User: The target is the HTH domain-containing protein from a Nocardia species, possibly a single domain of it.

Target sequence: MALSESETKILTALAAEQLTVQRLVAVTGLTETTVRNALYKMTYDGLTVGRGSRPATYEISDLGRLANSRRLGQFVPEPPAATS

Starting antibody Fv: VH: QVQLTESGPGLVAPSQSLSITCTVSGFSLSLSLIHWVRQPPGKGLEWLVVIDQKGEAYYNSALKSRLSISKDNSKSQVFLKMNSLQTDDTAMYYCARLGNRNYWGQGTTLTVSS VL: DIELTQSPATLSVTPGDSVSLSCRASQSVGEILHWYQQKSHESPRLLIKYATTLDSGIPSRFSGSGSGTDFTLSINSVETEDFGMYFCQQVPSYPYTFGGGTKLEIK

A model of the two together, with the target as the first chain:
Amino acid sequence: MALSESETKILTALAAEQLTVQRLVAVTGLTETTVRNALYKMTYDGLTVGRGSRPATYEISDLGRLANSRRLGQFVPEPPAATS
Amino acid sequence: QVQLTESGPGLVAPSQSLSITCTVSGFSLSLSLIHWVRQPPGKGLEWLVVIDQKGEAYYNSALKSRLSISKDNSKSQVFLKMNSLQTDDTAMYYCARLGNRNYWGQGTTLTVSS
Amino acid sequence: DIELTQSPATLSVTPGDSVSLSCRASQSVGEILHWYQQKSHESPRLLIKYATTLDSGIPSRFSGSGSGTDFTLSINSVETEDFGMYFCQQVPSYPYTFGGGTKLEIK
């Protein structure tokens, strides 16, 4: 599944540092609703990881870094098979 | 090919504990979230827990006091434990990798009965 | 917890009919709602992700709509393989709650 423009902005910001929703709103210029919905989706898909609470901080996962580097209509690849 | 397989005790007495293992292949457990979902006979799906890439768990609040989850990335296994079993814990138990692509195990039946 | 209420509990239809299944959330879930199909003795199958997006391989007669609290799964011209259970699932809030389900059965 290809990443949206909003998702790419968020992942790019998170590639640099762990951020809260409020900081992501500030650095991306997206609405809070857009940021939260993108984070729910990307966390569920394994592209971001939420940490802590009140407020939670978010970081990009290794799969998220791969997906961001392949932006513009590319598939998010499945993780490679574990070898025995 | 992505595969998840549940393995559990089948039959357990009330008040005892459940241990179910989910063994995965065809993907890296260290990069994935694994969910547990149960389904009592003839009833709907109840989400139980997810363990994330870092090993942190997020539980169904109604069951949190009785559930624990862990994993061993090197063995490609996720472990679910549930304490204080009662007859209404009788269900099919599934492990699943959800998200952009969905993969479910075939399920393992737990019967809680004297 | 977010409660998902599915209605109707049972839908009895003839193949070729078009139907709509409802899922209502107790709080807004935005567009982060999934639909699953489950046939007897099978694991659930993802149909619609993020309210409107068909999963790969799902026939185009399935569609999803809605946002916030009110969501609909539509089946245009039901086929015999479509009979079974349908569940919605919300994602924004732990626990990732499923609805109680709608049974689609032959009239």

Expert: All structures and outcomes here are computed predictions, with no experimental check.

User: I number each chain sequentially, marking the antibody's heavy and light chains H: and L: and leaving target residues unprefixed. The first round is L:I32->R in CDR-L1, where the isoleucine rests against Y40. Which way does predicted affinity move?

Expert: Downward, so the starting design remains the running best. The arginine only grazes N37. H:N100 gains contact with D45 and L:P92 with Y44, but L:H34 leaves Y44, and the hydrogen bonds from L:Q89 to Y44 and H:Q53 to the G46 backbone disappear. A long, charged side chain probably covers Y40 poorly and unsettles the neighbouring contacts.

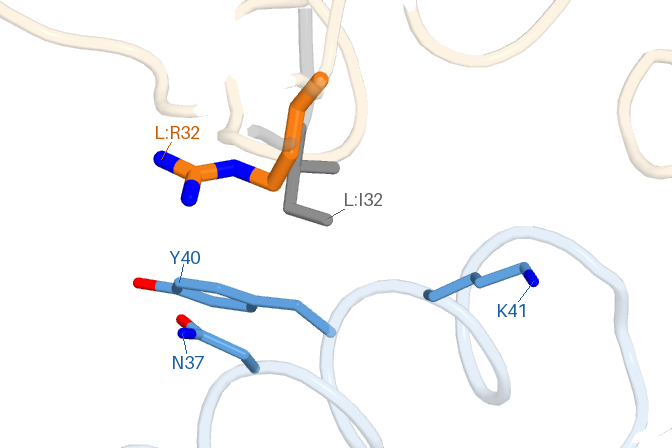
L:I32->R beside N37, Y40 and K41, with the old side chain gray, the new one orange and target residues blue. Only one of the repeated predictions is pictured each time, with dashes for its possible hydrogen bonds; the text counts only contacts that most of the models share.

User: H:H35 in CDR-H1 lies against Y44. Is binding lost with H:H35->R?

Expert: Yes, predicted binding declines sharply. The antibody can no longer be placed reliably on the target, so its new contacts are unknown. Arginine may be too long for the space beside Y44.

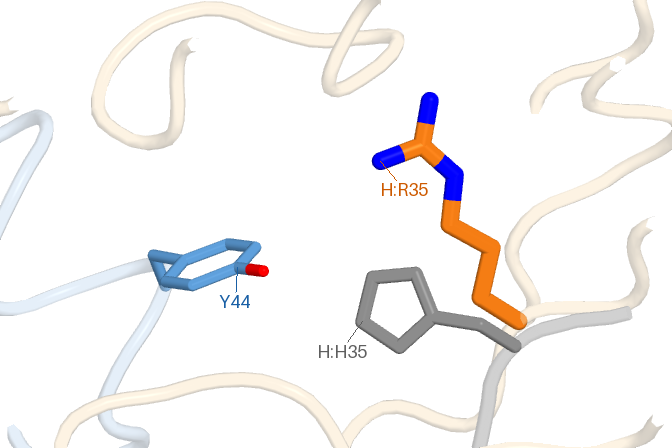
H:H35->R beside Y44, with the variant laid onto the earlier design's pose.

User: H:G26 in CDR-H1 just brushes A81. Is binding worse or better with H:G26->A?

Expert: Neither; it is predicted to be about unchanged, and the glycine stays. The alanine has no consistent target contact, while H:Y58 gains a hydrogen bond to the G50 backbone. This position seems too peripheral for a methyl group to matter.

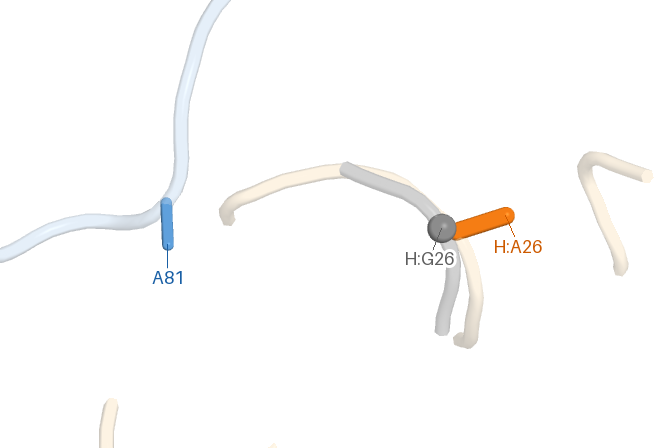
H:G26->A shown with A81.

User: H:S28 in CDR-H1 shares a backbone-to-backbone hydrogen bond with P80, and H:K54 in CDR-H2 lightly contacts V49, R51 and E59. How does H:S28->R + H:K54->H affect recognition of the target?

Expert: Predicted recognition suffers badly, and neither edit is kept. There is no dependable binding arrangement to read contacts from, and because the edits come together, the loss cannot be assigned to either.

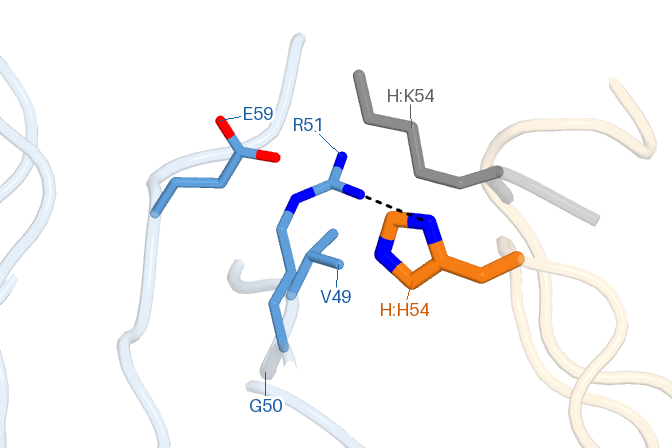
H:K54->H shown with V49, G50, R51 and E59.

User: Back to L:I32, which sits against Y40. Is binding impaired by L:I32->D?

Expert: Yes, severely in the prediction, and the complex has no trustworthy geometry. Since both a positive and a negative replacement fare worse, the likely requirement is a nonpolar surface against the Y40 ring. The isoleucine stays.

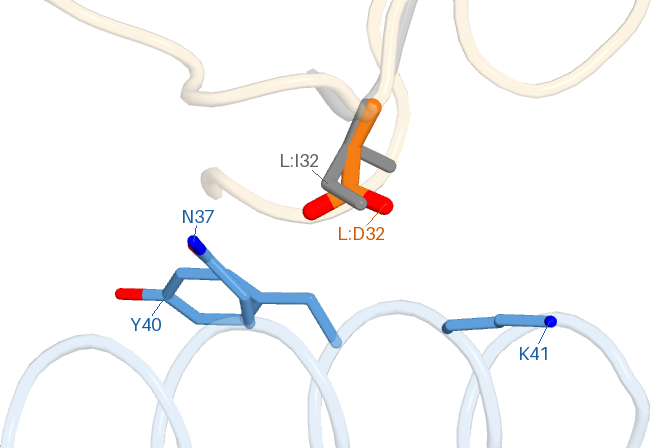
L:I32->D near N37, Y40 and K41, with the variant laid onto the earlier design's pose.

User: This round is H:K54->L alone, replacing the lysine that skims V49, R51 and E59. Which direction does affinity take?

Expert: Steeply downward, according to the prediction, with no reliable placement on the target. The lysine stays, though its faint contacts hardly explain so large an effect. Its positive charge may matter near E59, and leucine offers none. Histidine is mostly neutral too, which would fit the earlier paired result.

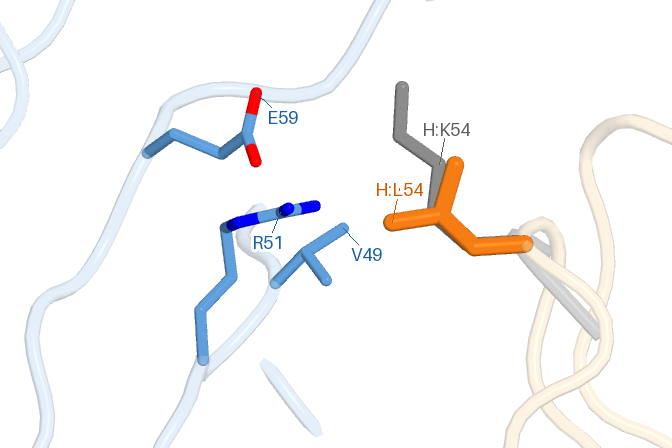
H:K54->L near V49, R51 and E59, with the variant laid onto the earlier design's pose.

User: H:Q53 in CDR-H2 hydrogen-bonds to the G46 backbone. Is binding lost with H:Q53->Y?

Expert: Yes, computed binding declines greatly, so the glutamine is retained. How the variant would sit is uncertain. A slim, flexible amide can reach a backbone group, whereas a rigid ring probably misses that bond or crowds the site.

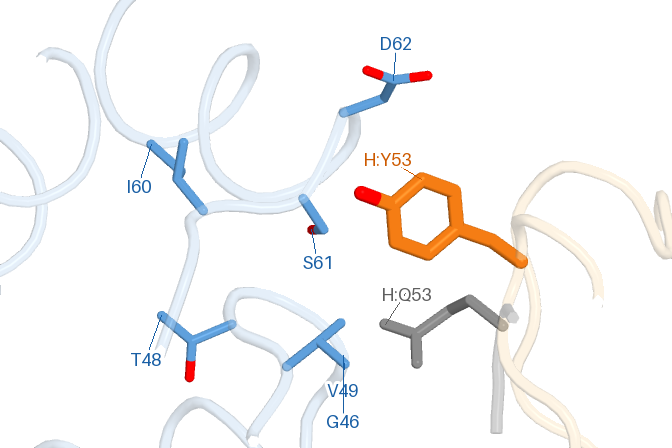
H:Q53->Y shown with G46, T48, V49, I60, S61 and D62.

User: H:D52 in CDR-H2 grazes V49, and L:Y96 in CDR-L3 leans on Y44. Is binding worse or better with H:D52->N + L:Y96->H?

Expert: Predicted binding is better, and both edits enter the running best. The asparagine still grazes V49 and the histidine still meets Y44, so the contacts do not explain the gain. Removing a negative charge near V49 could help, as could a smaller ring beside Y44, but neither edit is tested alone.

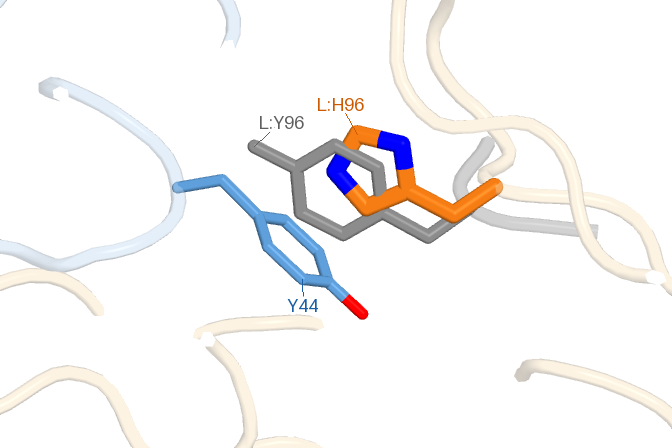
L:Y96->H beside Y44.

User: L:G30 in CDR-L1 has no lasting contact with the target. What does L:G30->F do to recognition?

Expert: Modelled recognition improves, and the edit is carried forward. The phenylalanine settles against N37 and Y40. Its ring probably covers helix surface that glycine leaves exposed, extending the nonpolar patch formed by L:I32 and L:P92.

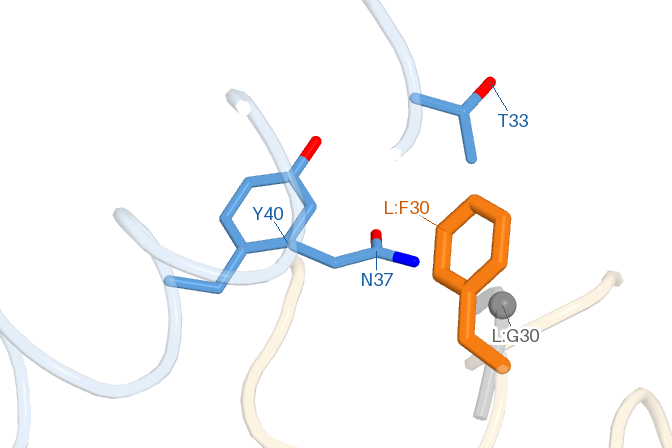
L:G30->F shown with T33, N37 and Y40.

User: In the running best, H:K54 now forms a salt bridge with E59 and lies close to the similarly charged R51. Is binding impaired by H:K54->R?

Expert: No, predicted binding is preserved, but without a clear gain the lysine stays. Arginine keeps the salt bridge and rests on V49 and R51, still near the latter's positive charge. Elsewhere, H:N100 loses contact with M1. Set against leucine, this suggests the position needs a positive side chain, although the two edits are made on different backgrounds.

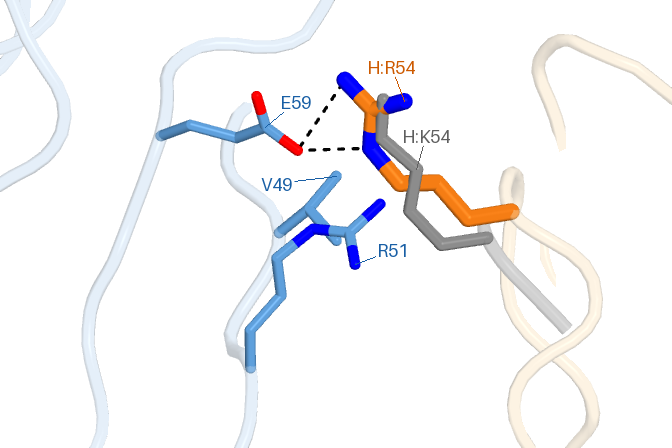
H:K54->R shown with V49, R51 and E59.

User: H:Y58 in CDR-H2 makes a hydrogen bond to the G50 backbone. Where does affinity move with H:Y58->D?

Expert: Nowhere much; expected affinity stays put, and so does the running best. The aspartate makes no persistent contact. Meanwhile, H:S28 gains a backbone hydrogen bond with P80, and L:K49 and L:Y50 come against M1. Either the G50 bond contributes little or these contacts make up for it.

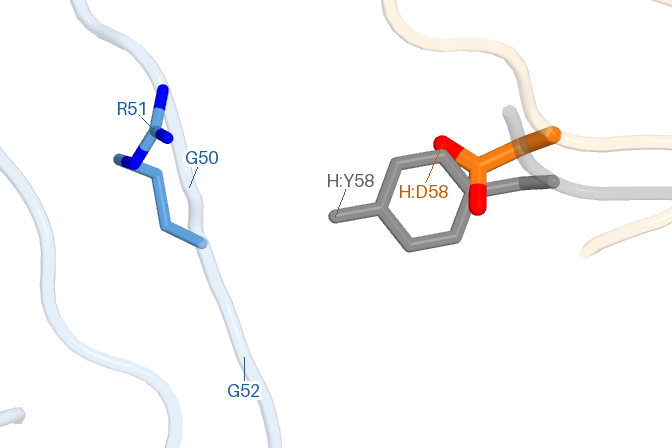
H:Y58->D shown with G50, R51 and G52.

User: H:L33 in CDR-H1 brushes T43, Y44 and G46, while H:L98 in CDR-H3 presses against Y44. Is binding lost with H:L33->F + H:L98->I?

Expert: Yes, predicted binding falls a long way, and both leucines stay. No credible arrangement of the complex emerges. Both replacements are hydrophobic, so shape is the likelier problem: a bigger ring or a branch nearer the backbone could disturb the fit around Y44. This round cannot separate the two.

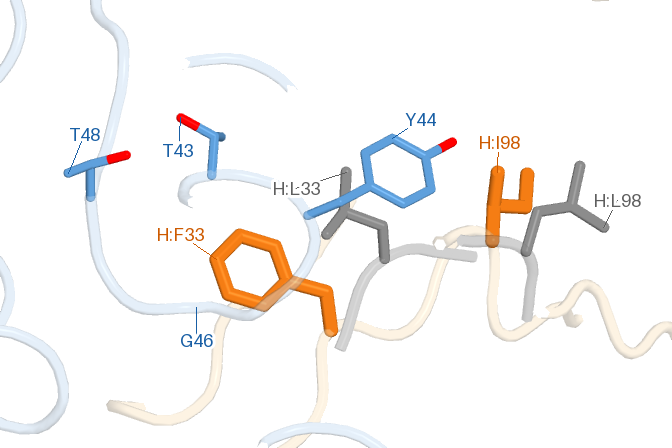
H:L33->F + H:L98->I shown with T43, Y44, G46 and T48.

User: L:V91 in CDR-L3 also contacts Y44. Is binding worse or better with L:V91->I?

Expert: Neither; modelled binding is essentially unchanged, and the valine remains. Isoleucine keeps the Y44 contact, and H:K54 is no longer close to the charge of R51. There seems to be room for an extra carbon here, but little to gain from it.

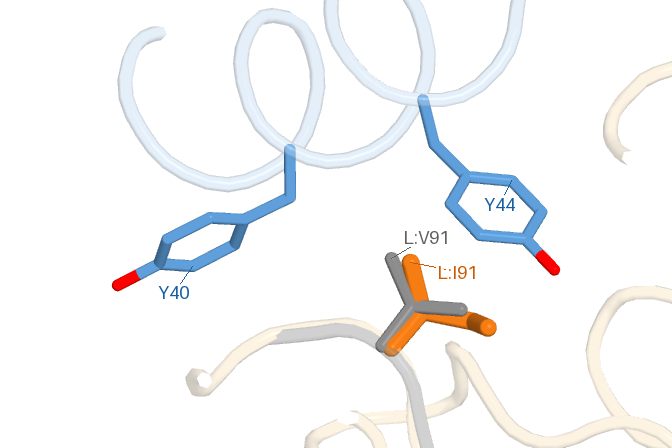
L:V91->I beside Y40 and Y44.

User: H:H35 still lies against Y44. What is the effect of H:H35->Y on recognition?

Expert: Predicted recognition suffers heavily, so the histidine stays. The tyrosine does contact Y44, but the antibody shifts on the target. Arginine and tyrosine are both larger than histidine and both do far worse, which suggests a tight size limit. Keeping a contact is evidently no guarantee of keeping the fit.

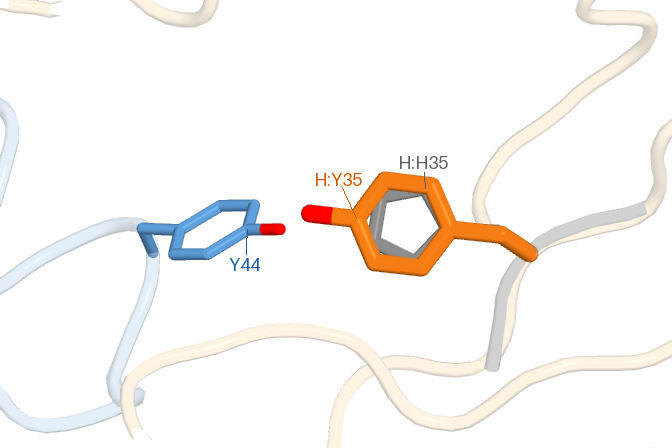
H:H35->Y beside Y44, with the old binder laid onto the new pose.

User: H:S32 in CDR-H1 makes no consistent target contact. Is binding impaired by H:S32->A?

Expert: Not at all; predicted binding is enhanced, and the edit joins the running best. The alanine has no stable contact either, but H:L31 and H:R101 now rest against E78, and H:R101 also forms a salt bridge with it. The benefit is probably indirect, perhaps through a change in how CDR-H1 sits against its neighbours.

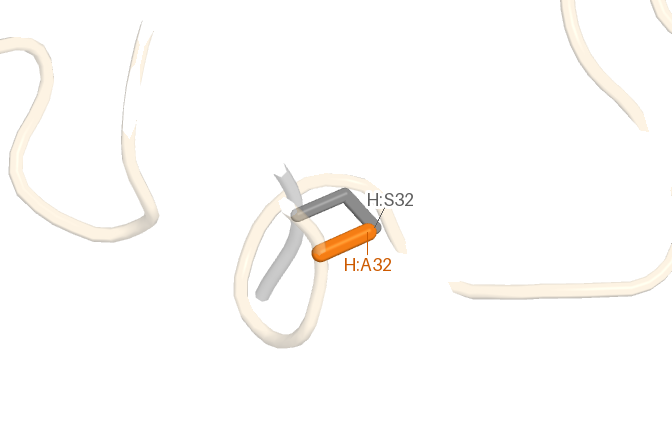
H:S32->A, with no target residue close enough to be drawn.

User: Which design is best overall?

Expert: The one carrying H:S32->A + H:D52->N + L:G30->F + L:Y96->H. It is predicted to bind far better than the start, and its interface is modelled with confidence.

Final sequence: VH: QVQLTESGPGLVAPSQSLSITCTVSGFSLSLALIHWVRQPPGKGLEWLVVINQKGEAYYNSALKSRLSISKDNSKSQVFLKMNSLQTDDTAMYYCARLGNRNYWGQGTTLTVSS VL: DIELTQSPATLSVTPGDSVSLSCRASQSVFEILHWYQQKSHESPRLLIKYATTLDSGIPSRFSGSGSGTDFTLSINSVETEDFGMYFCQQVPSYPHTFGGGTKLEIK

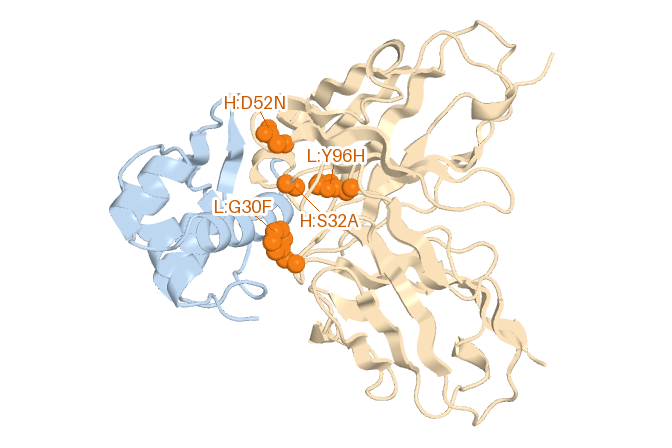
The whole final complex, with the target pale blue, the binder pale orange and side chains that differ from the start as orange spheres.

User: What does this target want from a binder?

Expert: The predictions favor a snug pocket for Y44, lined by H:H35, H:L98, L:H34, L:V91 and L:H96, with a hydrogen bond from L:Q89. On the same helix, they favor aromatic and nonpolar cover for Y40, supplied by L:F30, L:I32 and L:P92.

Polar contacts surround this core in the final model. L:E31 pairs with K41, H:E56 with R51, and H:R97 and H:R101 with E78, which H:L31 also covers. L:Y50 and H:N100 hydrogen-bond to D45, and the amide of H:Q53 reaches the G46 backbone. The predictions also favor lysine or arginine at H:54, alanine at H:32, and H:N52 with L:H96 as a pair.

They argue against a charge at L:32, larger side chains at H:35, a bulky ring at H:53, removing the positive charge at H:54, and the combination H:L33->F + H:L98->I beside Y44.